# Nanobody mutations at the interface with a Lamiales S-protein homolog

Target, an S-protein homolog from Lamiales: MKSHPIIETSLLLILLNGFITTPFVYSLTLFDCKIFLVNTSTKQTLSAHCQSTGEDVGKFTIAPKGSASFLSHVLVKRKTVASCSMTLGNLHGDFNVFDWDRDKGRCADNICMWQISEDGLSLLINNEQYVLQFRWP

Starting nanobody, numbered sequentially along the chain: EVQLVESGGGLVKPGGSLRLSCAASGFTFSDYEMFWFRQAPGKEREFVSAIFQNGDAFYADSVKGRFTISRDNAKNSLYLQMNSLRAEDTAVYYCVTTPSLGPNSRLYWGQGTLVTVSS

A model of the two together, with the target as the first chain:
Amino acid sequence: MKSHPIIETSLLLILLNGFITTPFVYSLTLFDCKIFLVNTSTKQTLSAHCQSTGEDVGKFTIAPKGSASFLSHVLVKRKTVASCSMTLGNLHGDFNVFDWDRDKGRCADNICMWQISEDGLSLLINNEQYVLQFRWP
Amino acid sequence: EVQLVESGGGLVKPGGSLRLSCAASGFTFSDYEMFWFRQAPGKEREFVSAIFQNGDAFYADSVKGRFTISRDNAKNSLYLQMNSLRAEDTAVYYCVTTPSLGPNSRLYWGQGTLVTVSS
């Protein structure tokens, strides 16, 4: 068991709960999914702090009508989930913006595109229509 | 009423270049994200490129480095510069705009312009 997480033939991914600083968590990436966060509010700045499969992918400050993106690596034998803690004006929520089991049949071209506004978070389904997935709590 | 009219398609040799244009009307162009999609014969529509209101651009992996999306808000126009064309780029190319704000927004599609890459 001795592979880099990018391109490796590895025995396999080890648990991540209670993750200690073992030197490596190795896994085979099947493919990447690109997650777009588009702020469609005309007035409010969107702040997002996101993780993909437990790894911090960054903080984003997204002006009205702005956007940001990051990659979520889909891994062998591991639930692939990307989550973001978001604030839009006075609204706050934590959302799974990618979930392999949920999204593998609806994010076309390995792209999950989110429009985020005061109404909530809407996902572009199969390159056809944005459909509301989450409301703000 | 929203209208999107594509132009600039045609026959081109492999390795060649084309520039597609889309004239937009019926909405405040600068307020909306714009897309190029394409559909090859017998295949489903696929994403090519997007340009957002702030000018950020994104590309499908298959066209990255060869295609450039741009917009001119003063002329209500969207462009796709296609370089290093390959046979697999043969498709009808569609100008597409973002839906109105709010849930369940729908994409609006132009009529398309045919690009054929052939010897």
């Amino acid at each position: 068991m001795k592979s880099h997480p990018i391109i490796e033939t590895s025995l396999l991914l080890i648990l991540l709960n209670g993750f200690i600083t073992t030197p490596f968590v190795y896994s085979l990436t099947l493919f990447d999914c690109k997650i777009f966060l588009v702020n469609t509010s005309t007035k409010q700045t969107l702040s997002a702090h996101c993780q993909s499969t437990g790894e911090d992918v960054g903080k984003f400050t997204i002006a009205p009508k702005g956007s940001a993106s990051f990659l979520s690596h889909v891994l062998v034998k591991r639930k692939t989930v990307a989550s973001c803690s978001m604030t839009l004006g006075n609204l706050h929520g934590d959302f799974n913006v990618f979930d392999w089991d949920r999204d593998k049949g609806r994010c076309a071209d390995n792209i999950c595109m989110w429009q985020i506004s005061e109404d909530g978070l809407s996902l572009l389904i199969n390159n056809e229509q944005y459909v509301l997935q989450f409301r703000w709590p | 009423e929203v209208q999107l009219v594509e132009s600039g398609g045609g026959l081109v040799k492999p390795g060649g270049s084309l520039r597609l244009s889309c004239a937009a009307s019926g909405f405040t162009f600068s307020d909306y994200e714009m897309f190029w999609f394409r559909q090859a014969p017998g295949k489903e529509r696929e994403f090519v490129s997007a340009i957002f209101q702030n000018g950020d651009a994104f590309y499908a992996d298959s066209v990255k480095g060869r295609f450039t999306i741009s917009r001119d808000n003063a002329k209500n126009s969207l462009y796709l510069q296609m370089n290093s064309l390959r046979a697999e780029d043969t498709a009808v190319y569609y100008c597409v705009t973002t839906p109105s704000l709010g849930p369940n927004s729908r994409l609006y599609w132009g009529q398309g312009t045919l690009v054929t890459v052939s010897s």

All structures and binding outcomes were computational predictions, untested by experiment.

## Phe35Tyr/Gln53Glu

Given Phe35Tyr/Gln53Glu, the nanobody was predicted to bind worse than the starting design. Its Phe35 in CDR1 had rested against target Met113, and its Gln53 in CDR2 against target Lys65. The mutant could not be placed reliably, so neither the added hydroxyl nor the new charge could be singled out.

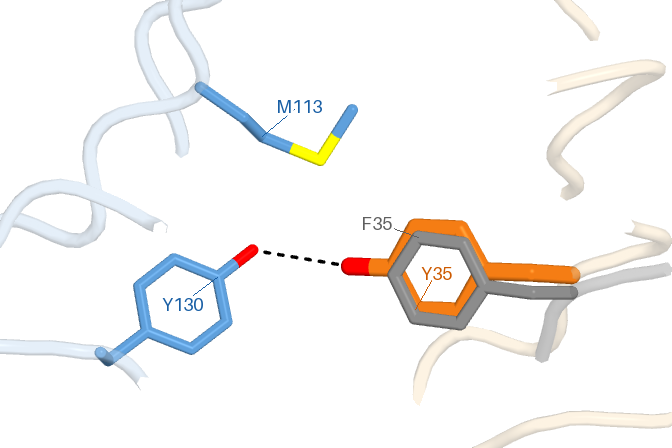
Phe35Tyr, with the old side chain in gray, the new one in orange, and target Met113 and Tyr130 in blue. These views use one predicted model apiece and draw its polar contacts as dashes; some don't hold up in repeat predictions, and the text doesn't count them.

## Gln53Trp/Asn104Trp

Gln53Trp/Asn104Trp hindered predicted binding. Binder Asn104 in CDR3 had formed backbone hydrogen bonds with target Gln129 and Tyr130, while binder Gln53 lay against target Lys65. A bulky indole might have crowded either site, but the mutant's binding mode was uncertain.

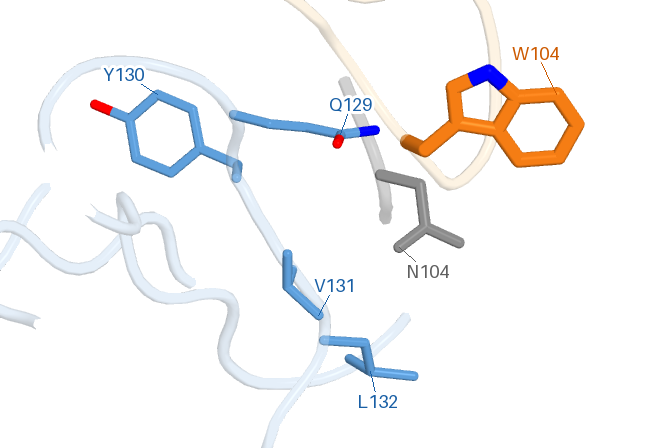
Asn104Trp laid onto the earlier design's pose, beside target Gln129 to Leu132.

## Phe52Met

The Phe52Met mutant's modelled engagement with the target remained about steady, and the mutation was not kept. The CDR2 phenylalanine had touched target Phe36, Val38, Ser67 and Met113, of which methionine retained Val38 and Ser67. A flexible hydrophobic chain apparently substituted adequately for the ring.

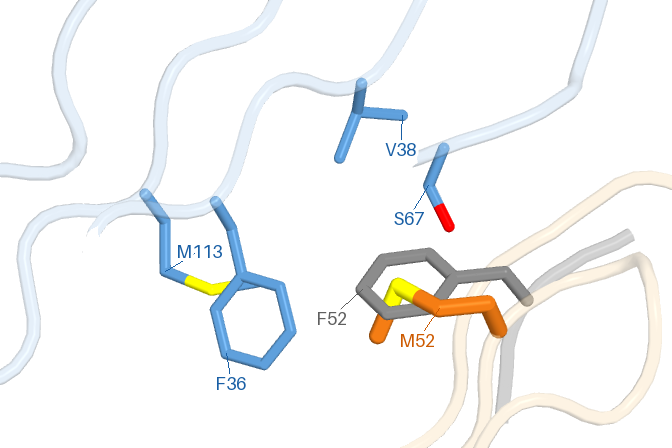
Phe52Met with target Phe36, Val38, Ser67 and Met113.

## Asn104Thr

With Asn104Thr, the nanobody was expected to bind worse. Asparagine had bonded through the backbone to target Gln129 and Tyr130, whereas the mutant gave no dependable arrangement. Threonine branches close to the main chain and may have disfavored the loop shape needed for that pairing.

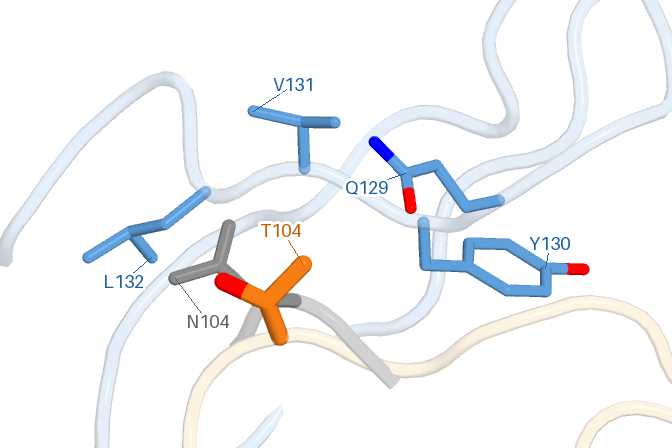
Asn104Thr beside target Gln129 to Leu132.

## Phe52Leu/Pro103Tyr

Phe52Leu/Pro103Tyr impaired computed binding. Binder Phe52 had covered the patch around target Phe36, and Pro103 in CDR3 had sat against target Asp119 and Leu132. Losing proline's rigidity could have loosened the loop, but the new contacts were unresolved and the mutations were not separated.

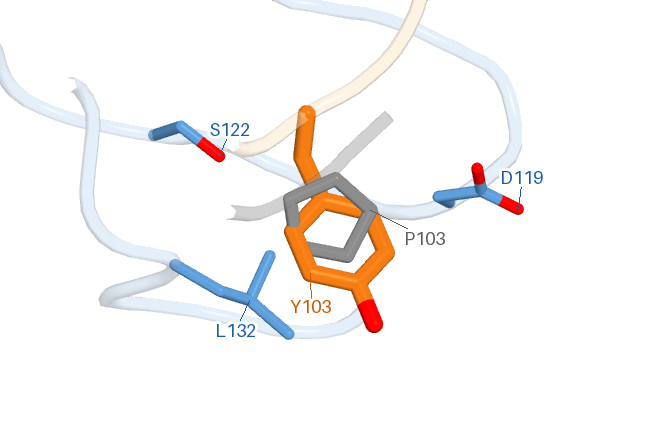
Pro103Tyr with target Asp119, Ser122 and Leu132.

## Glu33Asn

The Glu33Asn mutant's predicted engagement intensified, making it the best design so far. The CDR1 glutamate had hydrogen-bonded to target Gln115 and Tyr130, while asparagine only grazed target Val38. These contacts did not explain the gain. Possibly, burying a carboxylate near a hydrophobic surface had cost more than its hydrogen bonds repaid.

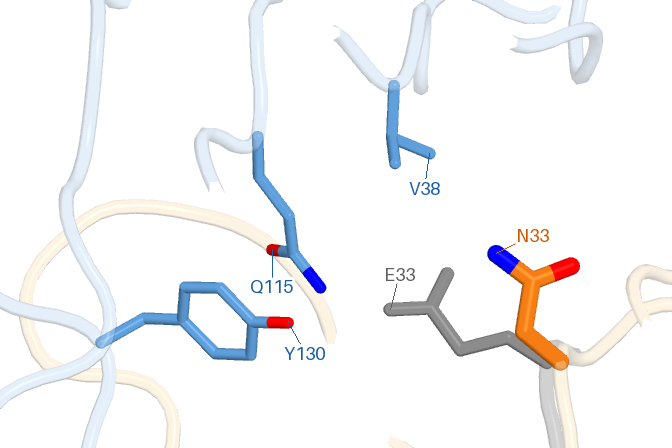
Glu33Asn with target Val38, Gln115 and Tyr130.

## Gln53Trp

When Gln53Trp was added to the Glu33Asn design, it was predicted to bind far worse. Glutamine had lain against target Lys65, but no convincing complex emerged with tryptophan. Its rigid ring system was perhaps too large for this site.

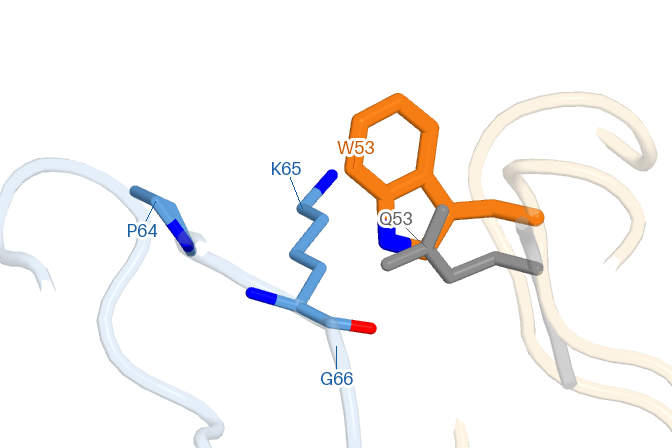
Gln53Trp with target Pro64, Lys65 and Gly66.

## Phe52Tyr/Asn104Trp

Phe52Tyr/Asn104Trp greatly hindered modelled binding. In the best design so far, binder Phe52 met target Phe36, Val38 and Ser67, and binder Asn104 made a backbone hydrogen bond to target Gln129. The mutant's contacts could not be assigned. Earlier results cast suspicion on position 104, although the tyrosine hydroxyl might also have contributed.

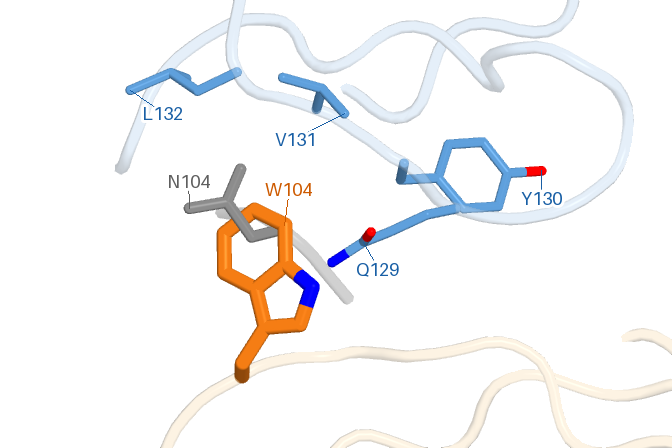
Asn104Trp superimposed on the earlier design's pose, with target Gln129 to Leu132.

## Asp31Gln/Leu107Tyr

The Asp31Gln/Leu107Tyr mutant's computed engagement faded sharply. Asp31 in CDR1 had formed a salt bridge with target Lys65. Leu107 in CDR3 had nestled against target Leu124, Asn127 and Glu128, pairing its backbone with that of Glu128. Without a trustworthy placement, the lost charge and the added bulk were both plausible causes.

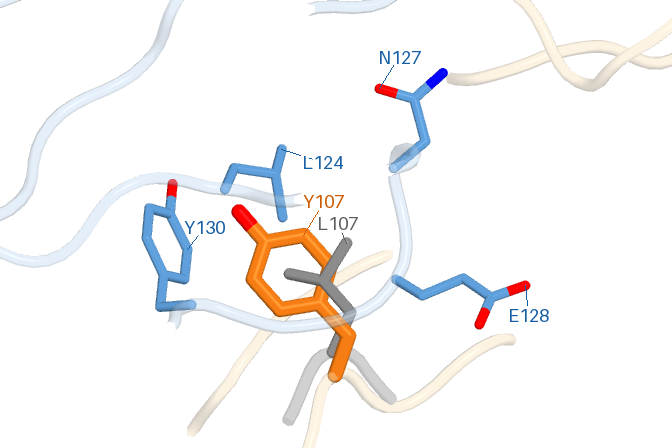
Leu107Tyr laid onto the earlier design's pose, with target Leu124, Asn127, Glu128 and Tyr130.

## Asn104Ile

Given Asn104Ile, the nanobody was expected to bind far worse. Its orientation became uncertain, leaving the backbone hydrogen bond to target Gln129 unconfirmed. Threonine and isoleucine both branch at the beta carbon, and their results suggested that this loop relied on asparagine's conformational freedom or its amide, which tryptophan also lacks.

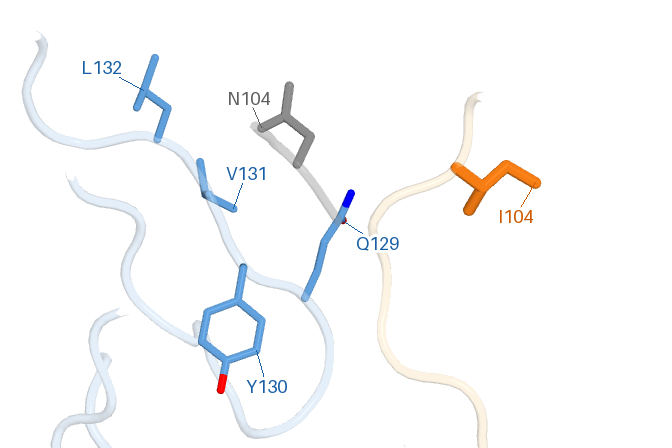
Asn104Ile overlaid on the earlier design's pose, beside target Gln129 to Leu132.

## Leu107Trp

Leu107Trp severely hindered predicted binding. Leucine had fitted against target Leu124, Asn127 and Glu128, and no reliable fit was found for the mutant. A large aromatic group may have pushed the paired backbones apart, an interpretation also consistent with Asp31Gln/Leu107Tyr.

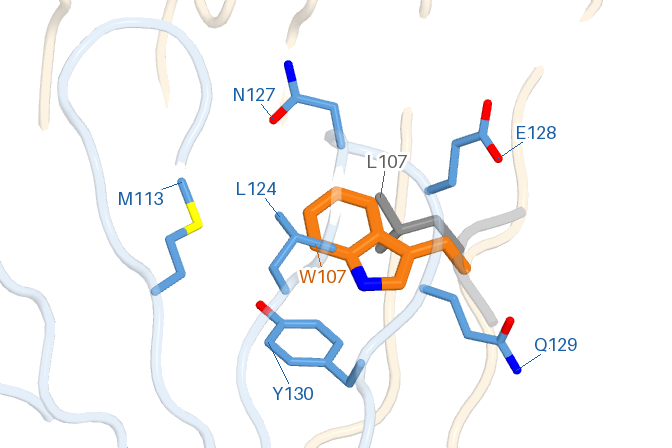
Leu107Trp laid onto the earlier design's pose, with target Met113, Leu124 and Asn127 to Tyr130.

## Gln53Val

The Gln53Val mutant's modelled engagement strengthened, and the mutation joined Glu33Asn in the best design so far. Valine touched target Lys65 just as glutamine had, so no new partner accounted for the gain. A compact side chain may have made that contact with less loss of mobility than glutamine or glutamate, and without tryptophan's bulk.

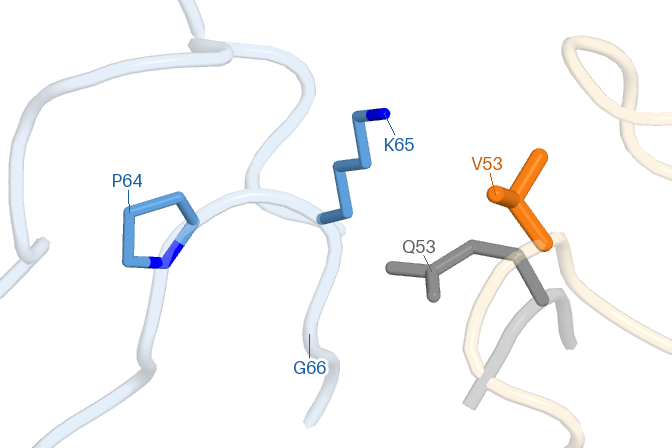
Gln53Val with target Pro64, Lys65 and Gly66.

## Ser105Tyr

With Ser105Tyr, the nanobody was predicted to bind far worse. Ser105 in CDR3 had shared a main-chain hydrogen bond with target Tyr130, and the mutant could not be positioned with confidence. Such close backbone pairing probably left little room for a phenol ring.

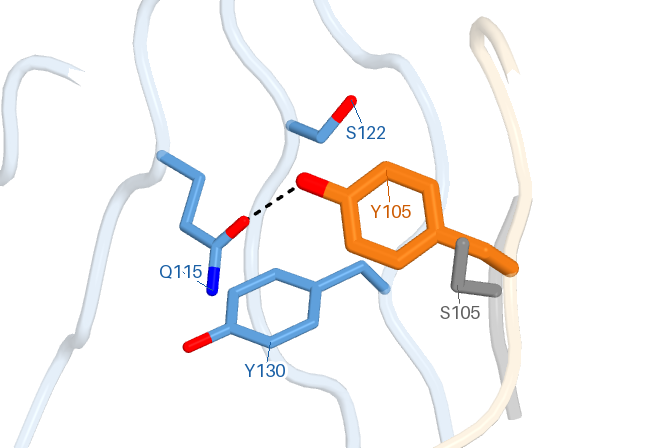
Ser105Tyr with target Gln115, Ser122 and Tyr130.

## Phe58Ala

Phe58Ala was roughly neutral for predicted binding and was not carried forward. Alanine at this CDR2 position still touched target Phe36, while binder framework Glu46 came near the like-charged target Asp109. The ring therefore appeared to contribute little, despite its aromatic neighbor.

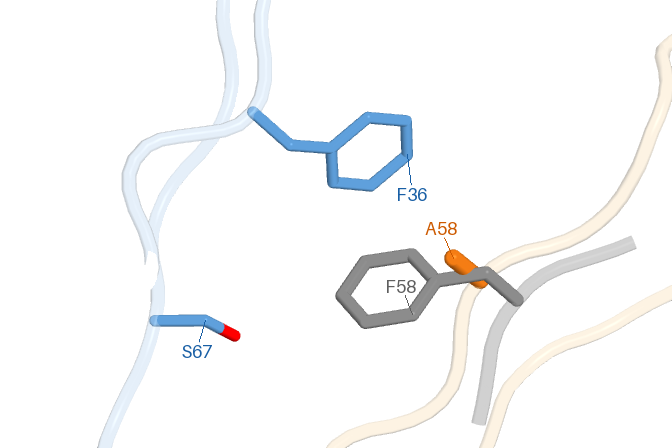
Phe58Ala with target Phe36 and Ser67.

## Phe35Lys

The Phe35Lys mutant's expected engagement faded. Lysine preserved the contact with target Met113, and binder Leu107 shifted its packing from target Glu128 to Tyr130. A charged amine probably suited the nonpolar methionine poorly, in keeping with the decline of the earlier mutant carrying the more polar tyrosine here.

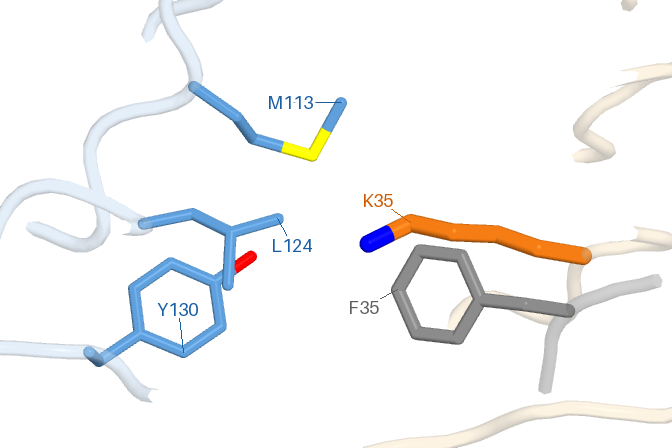
Phe35Lys with target Met113, Leu124 and Tyr130.

## Asn54Ser

Given Asn54Ser, the nanobody was predicted to bind better and became the best design so far. The CDR2 asparagine had only brushed target Lys65, Gly66 and Ser67, and serine made no persistent contact. The benefit may have been indirect, with a smaller residue letting the loop settle more comfortably.

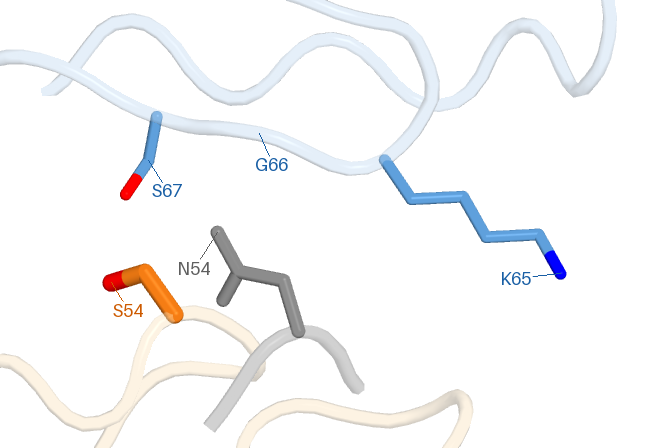
Asn54Ser with target Lys65, Gly66 and Ser67.

## Asn33Ile/Gly102Asp

Asn33Ile/Gly102Asp helped computed binding, and both mutations were kept. Binder Ile33 packed against target Val38, which asparagine had scarcely reached. Position 102 in CDR3 had no lasting target contact before or after, and binder Pro103 lost a main-chain hydrogen bond with target Leu132. Better hydrophobic packing was a plausible explanation, but an effect of aspartate on the loop could not be excluded.

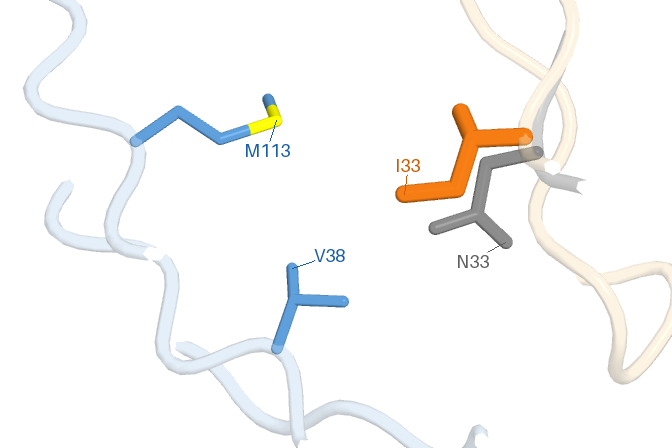
Asn33Ile with target Val38 and Met113.

## Glu33Ile/Gln53Val/Asn54Ser/Gly102Asp and the target's preferences

The best design overall combined these mutations and was predicted to bind far better than the starting nanobody, with a confidently modelled interface.

Final sequence: EVQLVESGGGLVKPGGSLRLSCAASGFTFSDYIMFWFRQAPGKEREFVSAIFVSGDAFYADSVKGRFTISRDNAKNSLYLQMNSLRAEDTAVYYCVTTPSLDPNSRLYWGQGTLVTVSS

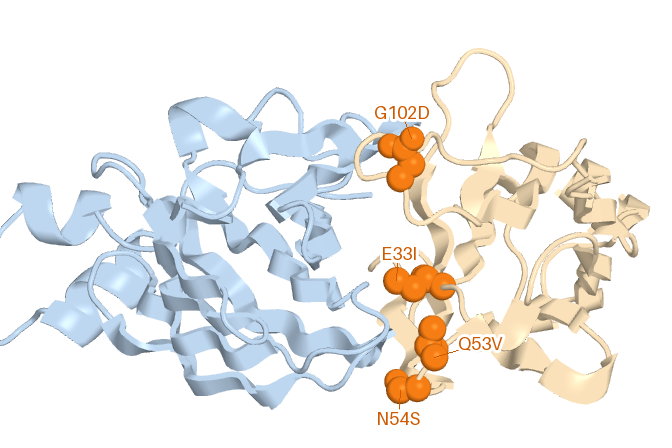
The final complex, with the target in pale blue, the binder in pale orange and the side chains that differ from the start as orange spheres.

The predictions favored a CDR3 that ran along the target strand from Glu128 to Leu132, held by hydrogen bonds involving the backbone. Asparagine was preferred at binder position 104, where every mutant with a replacement fared worse, along with a small serine at 105 and an aliphatic leucine at 107. Binder Pro103 stayed against target Asp119 and Leu132, although it was never varied alone. Every mutant that put a large aromatic residue at one of these positions lost predicted binding.

Against target Phe36, Val38 and Met113, the models favored uncharged, mostly hydrophobic binder residues: isoleucine or asparagine over glutamate at 33, phenylalanine at 35, and phenylalanine or methionine at 52. The ring at 58 appeared dispensable. Near target Lys65, they favored compact residues, valine at 53 and serine at 54, even though neither held a steady contact in the final model. The salt bridge from binder Asp31 persisted, as did the untested framework contacts of Phe37 with target Asn127 and of Phe47 with target Asp109 and Ile111. Overall, the predictions argued against charge on the hydrophobic patch, bulk at position 53 and disturbance of the CDR3 residues that paired with the target strand.